# Designing a minibinder against ribosomal RNA small subunit methyltransferase E

The binder covered a largely helical surface of ribosomal RNA small subunit methyltransferase E, extending to the target's N-terminus. On this surface, small hydrophobic patches lay among many charged side chains, most of them basic.

Target sequence: MRTPRIFADLPLAQGAEFTLPDNASLHIGRVLRLDSGQPLTVFNGDGEDYHATITTVTKRSVSIEVHSVATNGTTSPLEVELGLALSKGDRFDWAVQKATELGVAHITPLVSERVEVRLNPQREEKKRTHWHNIVISACEQCGRSTLAGVSSPTQLRPWLERVEAPLKLVLDHRSATALPEEKPDRVALLIGPEGGLTESELELAEASGFQRLQLGPRVLRTETAPVVALSVLGNRWGDLQT

Starting binder, 78 residues: DDDDDDALFLMRRYPRDIFYYREIDDKDDGRRAFEDLYIDLISDDGLSDDARRLVTRAFYRVKDQYFDNGRFFFRFFF

In silico complex, binder last:
Amino acid sequence: MRTPRIFADLPLAQGAEFTLPDNASLHIGRVLRLDSGQPLTVFNGDGEDYHATITTVTKRSVSIEVHSVATNGTTSPLEVELGLALSKGDRFDWAVQKATELGVAHITPLVSERVEVRLNPQREEKKRTHWHNIVISACEQCGRSTLAGVSSPTQLRPWLERVEAPLKLVLDHRSATALPEEKPDRVALLIGPEGGLTESELELAEASGFQRLQLGPRVLRTETAPVVALSVLGNRWGDLQT
Amino acid sequence: DDDDDDALFLMRRYPRDIFYYREIDDKDDGRRAFEDLYIDLISDDGLSDDARRLVTRAFYRVKDQYFDNGRFFFRFFF
Repeated sequence: MRTPRIFADLPLAQGAEFTLPDNASLHIGRVLRLDSGQPLTVFNGDGEDYHATITTVTKRSVSIEVHSVATNGTTSPLEVELGLALSKGDRFDWAVQKATELGVAHITPLVSERVEVRLNPQREEKKRTHWHNIVISACEQCGRSTLAGVSSPTQLRPWLERVEAPLKLVLDHRSATALPEEKPDRVALLIGPEGGLTESELELAEASGFQRLQLGPRVLRTETAPVVALSVLGNRWGDLQT
Repeated sequence: DDDDDDALFLMRRYPRDIFYYREIDDKDDGRRAFEDLYIDLISDDGLSDDARRLVTRAFYRVKDQYFDNGRFFFRFFF
């Protein structure tokens, strides 16, 4: 049996025992049906992998003992903040999952003029928690031990005015400027909704220091674009070099 | 509904994890394991009626998508 990876928001330490949180206990004990004596890899977002053995399994709880700790090493050396226009449920959820797999540091869901999704404030925090859980699940699957950050939905203009990065990129299928040769420490990446950013919104982004990035000759869908962009940036300056 | 989205997200993960970590390679065995998990979950005395309804809706939607229609099964090659 393959050793599962499981997130637990606990103060993990070598030699210590823990009862896993309810969600993790359910997954390990009832979904995967592991038993006492079987190994787990546990992480809490600090960049370390904690190698543990299951000590107790009950109907409602799983307990572990941590016996070793190793630095994980999968955090991308390129810090990318992705400003991604909201799209309907499954498409945006998929993009969050894939951006996490590709090493993104932070995702800011954006509301722009042509975004069709509308959220009230009560639903915004629930959606942020939902996307945070998608990030956790993606880290469990892809082997990453630091979590991507996810903000609550933010209006485009306030985000443009406060985002700070030595390189700011906005996807535009029509034109691009050449990427610099020198590796930036941090990139801000703006991707609009399916209907695109309006010309006024593009002008505002450029006035805020964003330069246009073109990803080939075809128009990419909103959920495809972040995968391609993160792959290109990761290949050039990150940990996706071949 | 946001609660439906959460339940659906969790329930969609379970077939993939069952096949991958329990190393089940037969579709019928995987379906039975997923059905057995569902029965185990809804049999919990501590589960509220609302939670039971959410889990049930998510289960049947995922079962339809993964097993009865076959579309998602081919995306989990192991």

The binder's first helix ran from target R123 and K126, past H130 and I134, to V31, L32 and R2. Its second helix and the following loop lay against target L26, R30, V31 and R60. All structures and outcomes here were computed with a structural model and remain plausible but untested predictions.

## 1. R13K/D44Q

R13K/D44Q scored about level with the starting design, which was retained. In helix 1, lysine preserved the salt bridge from binder position 13 to target E140 and also lay against S137. In the loop, glutamine gave up the salt bridges to target R30 and R60 and only grazed L26, suggesting that the charge of binder D44 was dispensable.

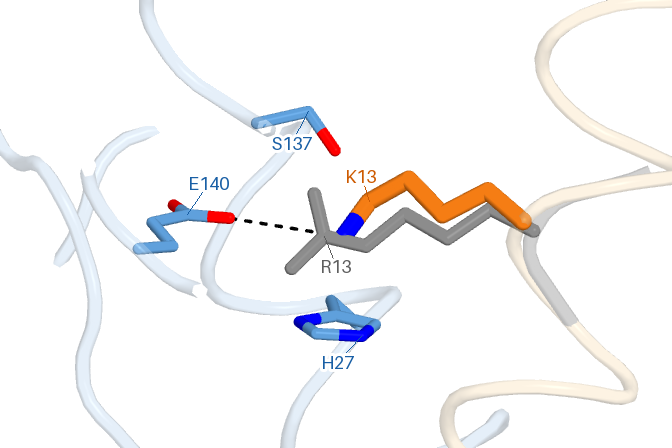
R13K is shown with target H27, S137 and E140, the old side chain in gray, the new in orange and target residues in blue. In every panel, a dashed line is a polar contact in that particular model; the discussion ignores those that don't recur across predictions.

## 2. Y14F/D64S

By the score, Y14F/D64S was inferior to the start and was dropped. Binder position 14 still rested against target V31 without its hydroxyl, while position 64 in helix 3 had no lasting target contact before or after. The contacts did not explain the loss.

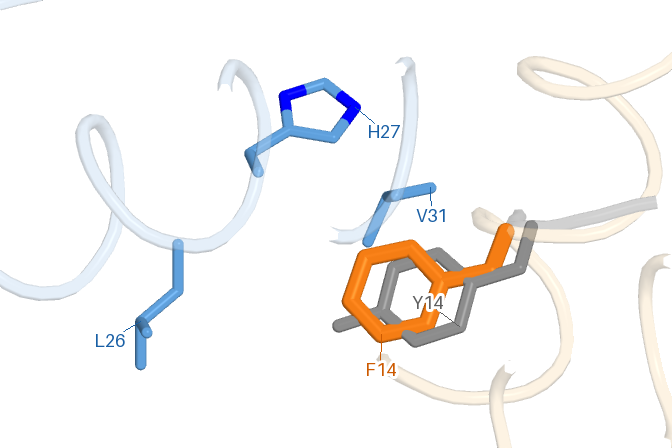
Y14F is shown beside target L26, H27 and V31.

## 3. F9S/Y21M/R22Q

F9S/Y21M/R22Q proved far inferior by the score, and the mutant could not be placed reliably on the target. In helix 1, binder F9 had covered target H130, N133, I134 and S137, Y21 had met target R2, P4 and L32, and R22 had leaned on target L32. Losing both aromatic rings plausibly removed important packing, although no single mutation could be blamed.

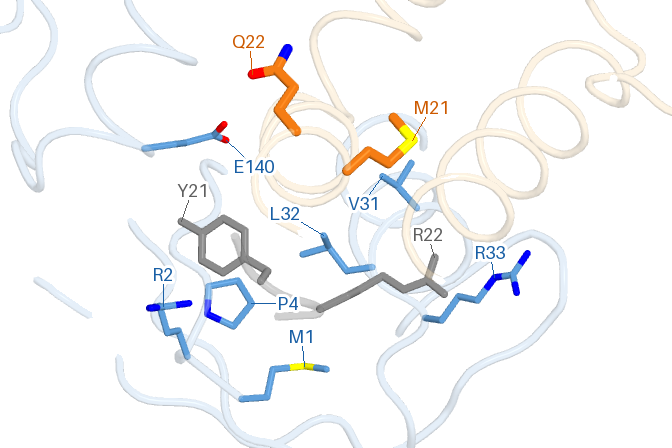
Y21M and R22Q are overlaid on the earlier pose near target R2, P4, L32 and R33.

## 4. R13Y/Y14F/D17L

The mutant R13Y/Y14F/D17L scored as far inferior to the start, with no dependable binding arrangement. Tyrosine lacked the charge that had paired binder R13 with target E140, and leucine could not reproduce the hydrogen bond from binder D17 to target H27. This stretch of helix 1 may have needed its polar groups.

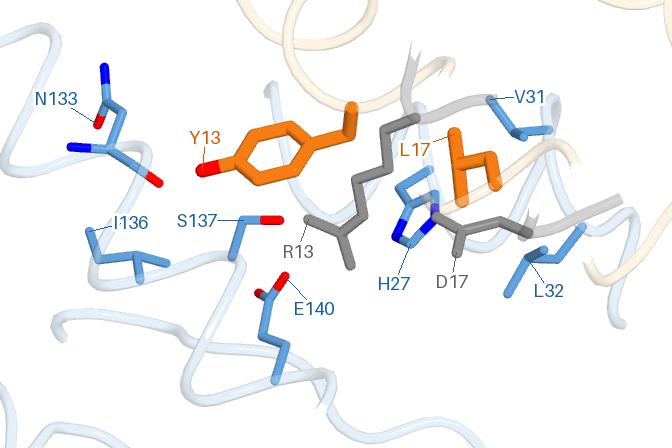
R13Y and D17L are laid onto the earlier pose beside target H27, S137 and E140.

## 5. F9H/R22I/L41W

With F9H/R22I/L41W, the design became far inferior by the score, and its placement was uncertain. Histidine offered a smaller, more polar ring where binder F9 had covered target I134. Isoleucine shortened the side chain that had reached target L32, and tryptophan added bulk where helix 2 had met target L26. Any of these could have disturbed the fit.

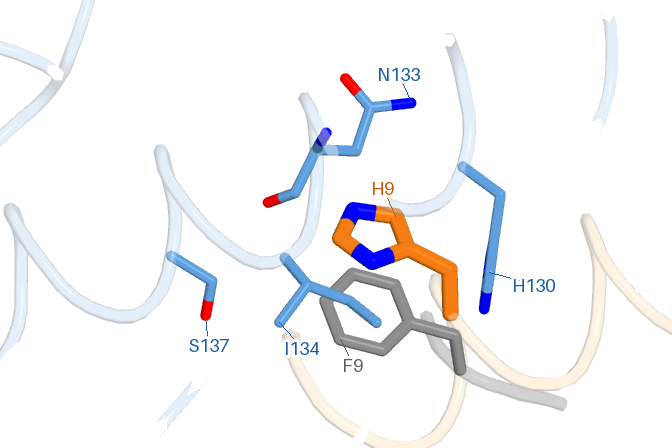
F9H appears with target H130, N133, I134 and S137.

## 6. Y20Q/D40E

Y20Q/D40E was far inferior to the start by the score and yielded no trustworthy complex. Binder Y20 had lain along target R2, while D40 in helix 2 had held target R30 through a salt bridge and a backbone hydrogen bond. Glutamate kept the charge, so its extra length, the loss of the ring at position 20, or both may have mattered.

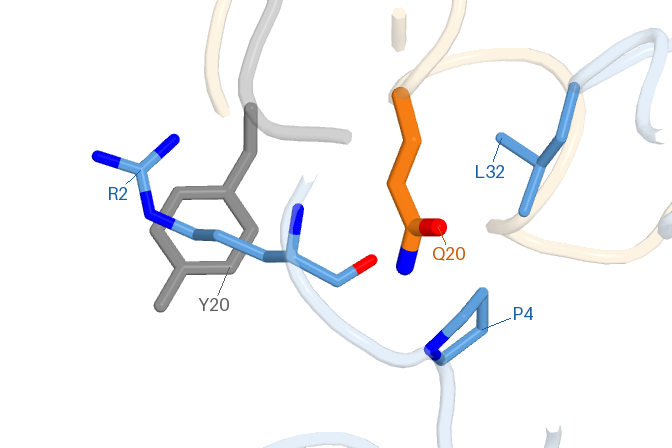
Y20Q is superimposed on the earlier pose near target R2, P4 and L32.

## 7. Y20D/D40R/D44W

The score rated Y20D/D40R/D44W far inferior, and the mutant's position on the target was unresolved. Binder D40 and D44 had formed an acidic patch facing target R30 and R60. Reversing one charge and replacing the other with a bulky ring probably turned attraction into repulsion, while position 20 also lost the ring that had met target R2.

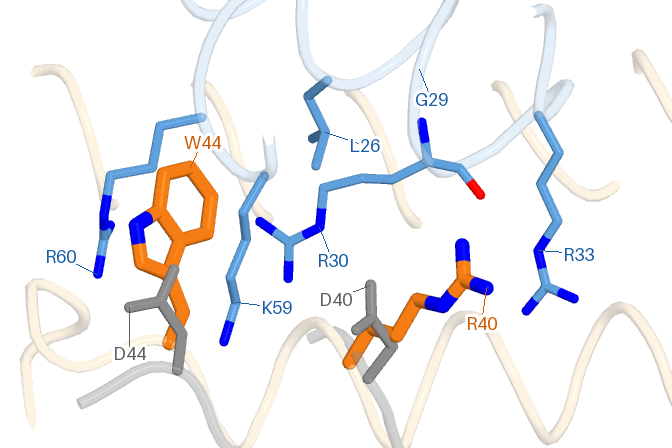
D44W and D40R are overlaid on the earlier pose near target L26, R30 and R60.

## 8. R12K/Y20R/E23G

R12K/Y20R/E23G left the score essentially unchanged, so the start remained the best design so far. Binder position 12 lost its salt bridge to target D90, and loop position 23 lost its hydrogen bond to the backbone of target R2. Binder R20 still lay against target R2 despite their like charges, suggesting that a ring was not essential there. A new salt bridge from binder D2 to target K127 may have offset the losses.

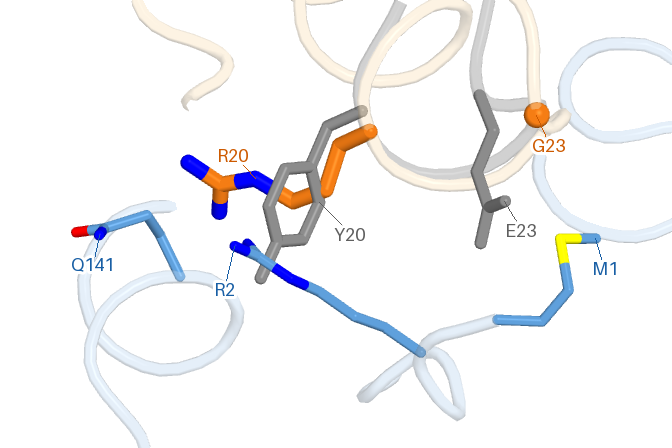
Y20R and E23G are shown with target M1, R2 and Q141.

## 9. D6H/F9W/F78N

D6H/F9W/F78N was superior by the score and became the best design so far. In helix 1, binder H6 kept the hydrogen bond to target H130 and added packing against N133. Binder W9 covered the same target residues as F9, and its larger ring may have filled that patch better. At the binder's C-terminus, N78 brushed target Q97 and K98, whereas F78 had made no lasting contact. The contributions could not be separated, and all three mutations were carried forward.

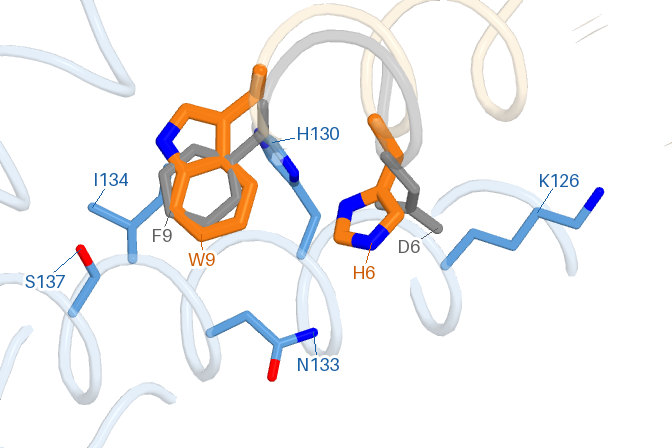
F9W and D6H appear with target H130, N133, I134 and S137.

## 10. D2N/D40M

Against mutant 9, D2N/D40M was far inferior by the score. At the start of helix 1, binder N2 lay against target K126 and K127 but lost the salt bridges to R123 and K127. Binder M40 still touched target R30, without the former salt bridge or hydrogen bond. Neutral packing apparently substituted poorly for charge pairing at one or both sites.

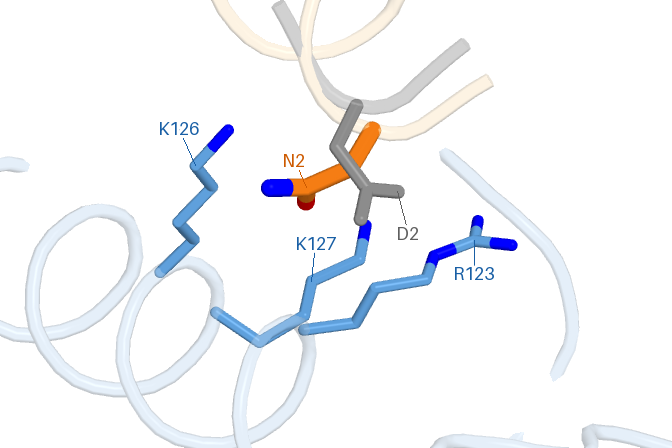
D2N is shown beside target R123, K126 and K127.

## 11. R22A/L41V

R22A/L41V scored as far inferior to mutant 9 and could not be positioned with confidence. Both mutations shortened side chains that, in the starting design, had reached target leucines: L32 for binder R22 and L26 for binder L41. Although R22 sat near the like charge of target R33, its long aliphatic stem may have supplied useful packing.

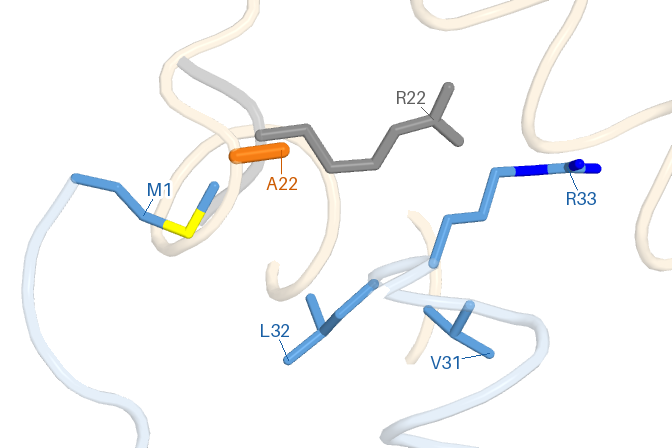
R22A appears with target M1, V31, L32 and R33.

## 12. Y14F/E23G/N78F

By the score, Y14F/E23G/N78F was far inferior and was discarded. Binder F14 stayed against target V31, but glycine removed the packing of binder E23 against target M1 and its salt bridge to R2. Restoring binder F78 ended the faint contact with target Q97 and K98. As in mutant 2, the missing tyrosine hydroxyl was a suspect, though never tested alone.

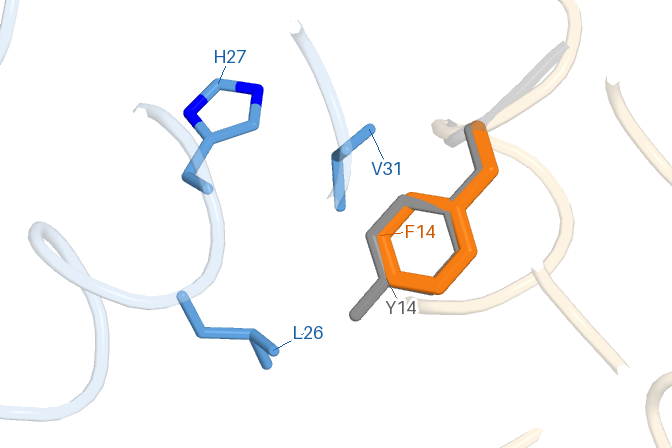
Y14F is drawn with target L26, H27 and V31.

## 13. D3N/H6M

D3N/H6M gave a far inferior score and no reliable placement. Asparagine removed the charge that had paired binder D3 with target K126, and methionine was ill suited to replace the hydrogen bond from binder H6 to target H130. Either polar contact may have helped to anchor the start of helix 1.

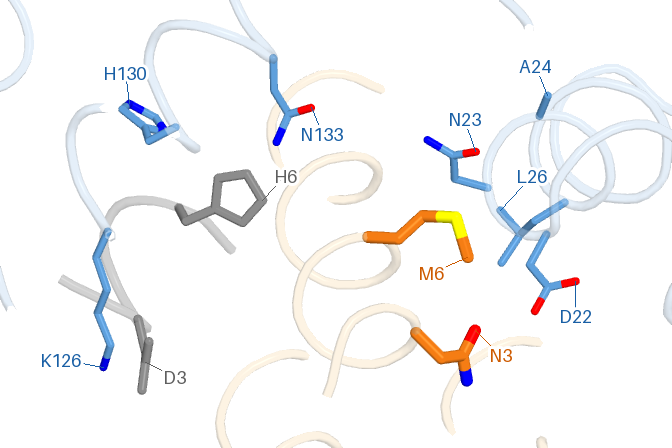
H6M and D3N are laid onto the earlier pose, with target K126, H130 and N133 among the residues drawn.

## 14. E23G/F76I

E23G/F76I roughly tied by the score with mutant 9, which stayed the best design so far. Binder position 23 again lost its contacts with target M1 and R2, while binder R22 gained packing against target R33. Loop position 76 made no lasting target contact in either form. This tolerance of glycine pointed toward Y14F or N78F as the cause of the decline in mutant 12.

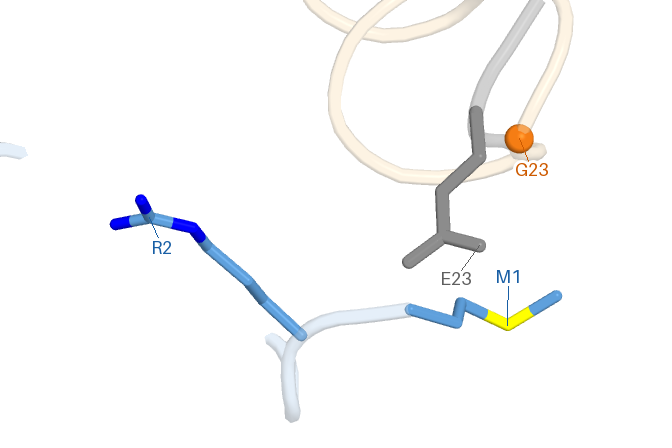
E23G is shown beside target M1 and R2.

## 15. D4E/G46S

The score rated D4E/G46S superior to mutant 9, and both mutations were kept. Binder position 4 in helix 1 had no stable target contact before or after, and loop residue S46 gained only a glancing one with target R60. Elsewhere, binder Y21 gained a backbone-to-backbone hydrogen bond with target R2 and packing against T3, while binder R22 reached target M1. The benefit may have been indirect, since glutamate favors helices more than aspartate does and serine restricts a loop more than glycine does.

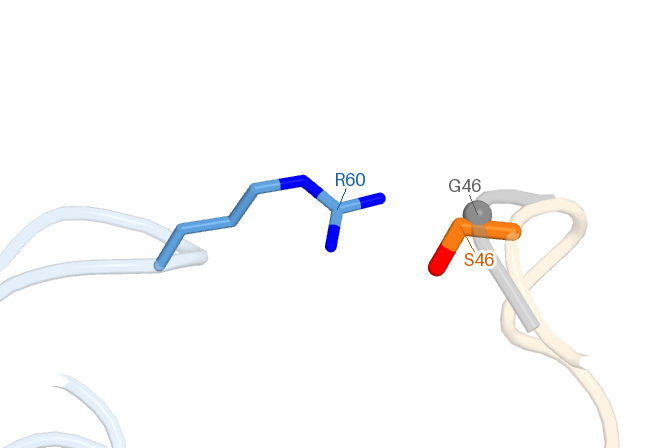
G46S appears with target R60.

## 16. D5R/E23G/F74D

Compared with mutant 15, D5R/E23G/F74D was far inferior by the score and was not kept. Binder D5 had only skimmed target K127, whereas R5 touched target G89 and paired with D93 but brought a like charge close to K127. Glycine at position 23 lost the contacts with target M1 and R2, and the recent gains at binder Y21 and R22 vanished. Loop position 74 had no steady contact either way, although a charge there might have disturbed the binder's own fold.

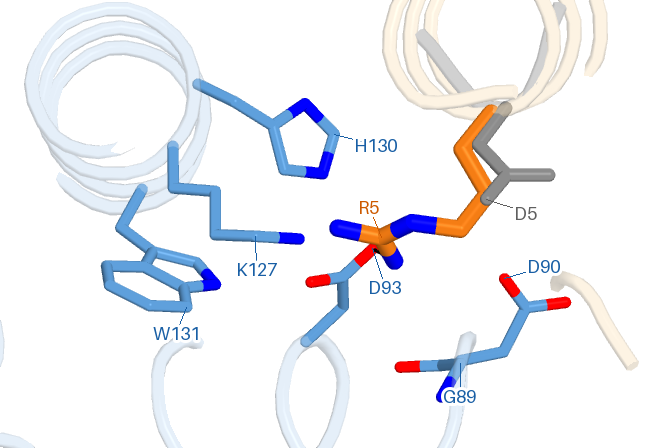
D5R is shown with target G89, D93 and K127.

## The final design and what the target wants

Mutant 15 was the best overall. It carried D4E/D6H/F9W/G46S/F78N, was far superior to the start by the score, and had a confidently predicted interface.

Final sequence: DDDEDHALWLMRRYPRDIFYYREIDDKDDGRRAFEDLYIDLISDDSLSDDARRLVTRAFYRVKDQYFDNGRFFFRFFN

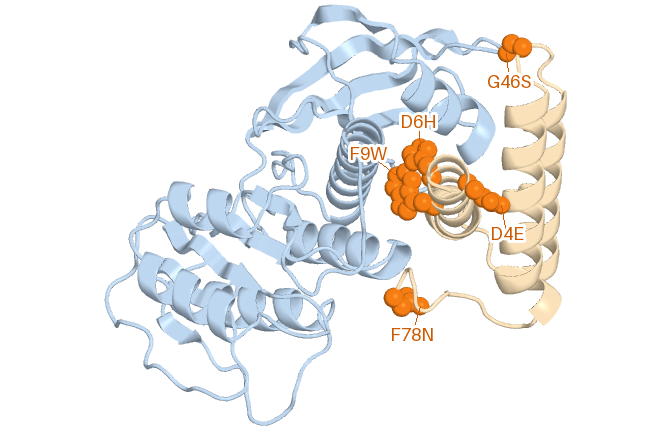
The final complex is shown with the target in pale blue, the binder in pale orange and side chains that differ from the start as orange spheres.

Because every mutant combined mutations, the preferences at individual positions remained inferences. The predictions favored a large aromatic at binder position 9, over target H130 and I134, with a hydrogen-bonding side chain at position 6. They also favored acids at positions 2 and 3 facing target R123, K126 and K127, and aspartate at 40 facing target R30. Further along helix 1, they favored a positive charge at 13 for target E140, tyrosine at 14 and aspartate at 17 near target H27, and tyrosine at 21 and arginine at 22 against target L32 and the N-terminus.

Binder positions 12, 20, 23 and 44 tolerated change in some combinations, and positions with little direct contact, such as 4 and 46, still offered gains. The predictions argued against combinations that shrank the main packing side chains, stripped polar groups from helix 1, or neutralized or reversed the acids at positions 2, 3 and 40.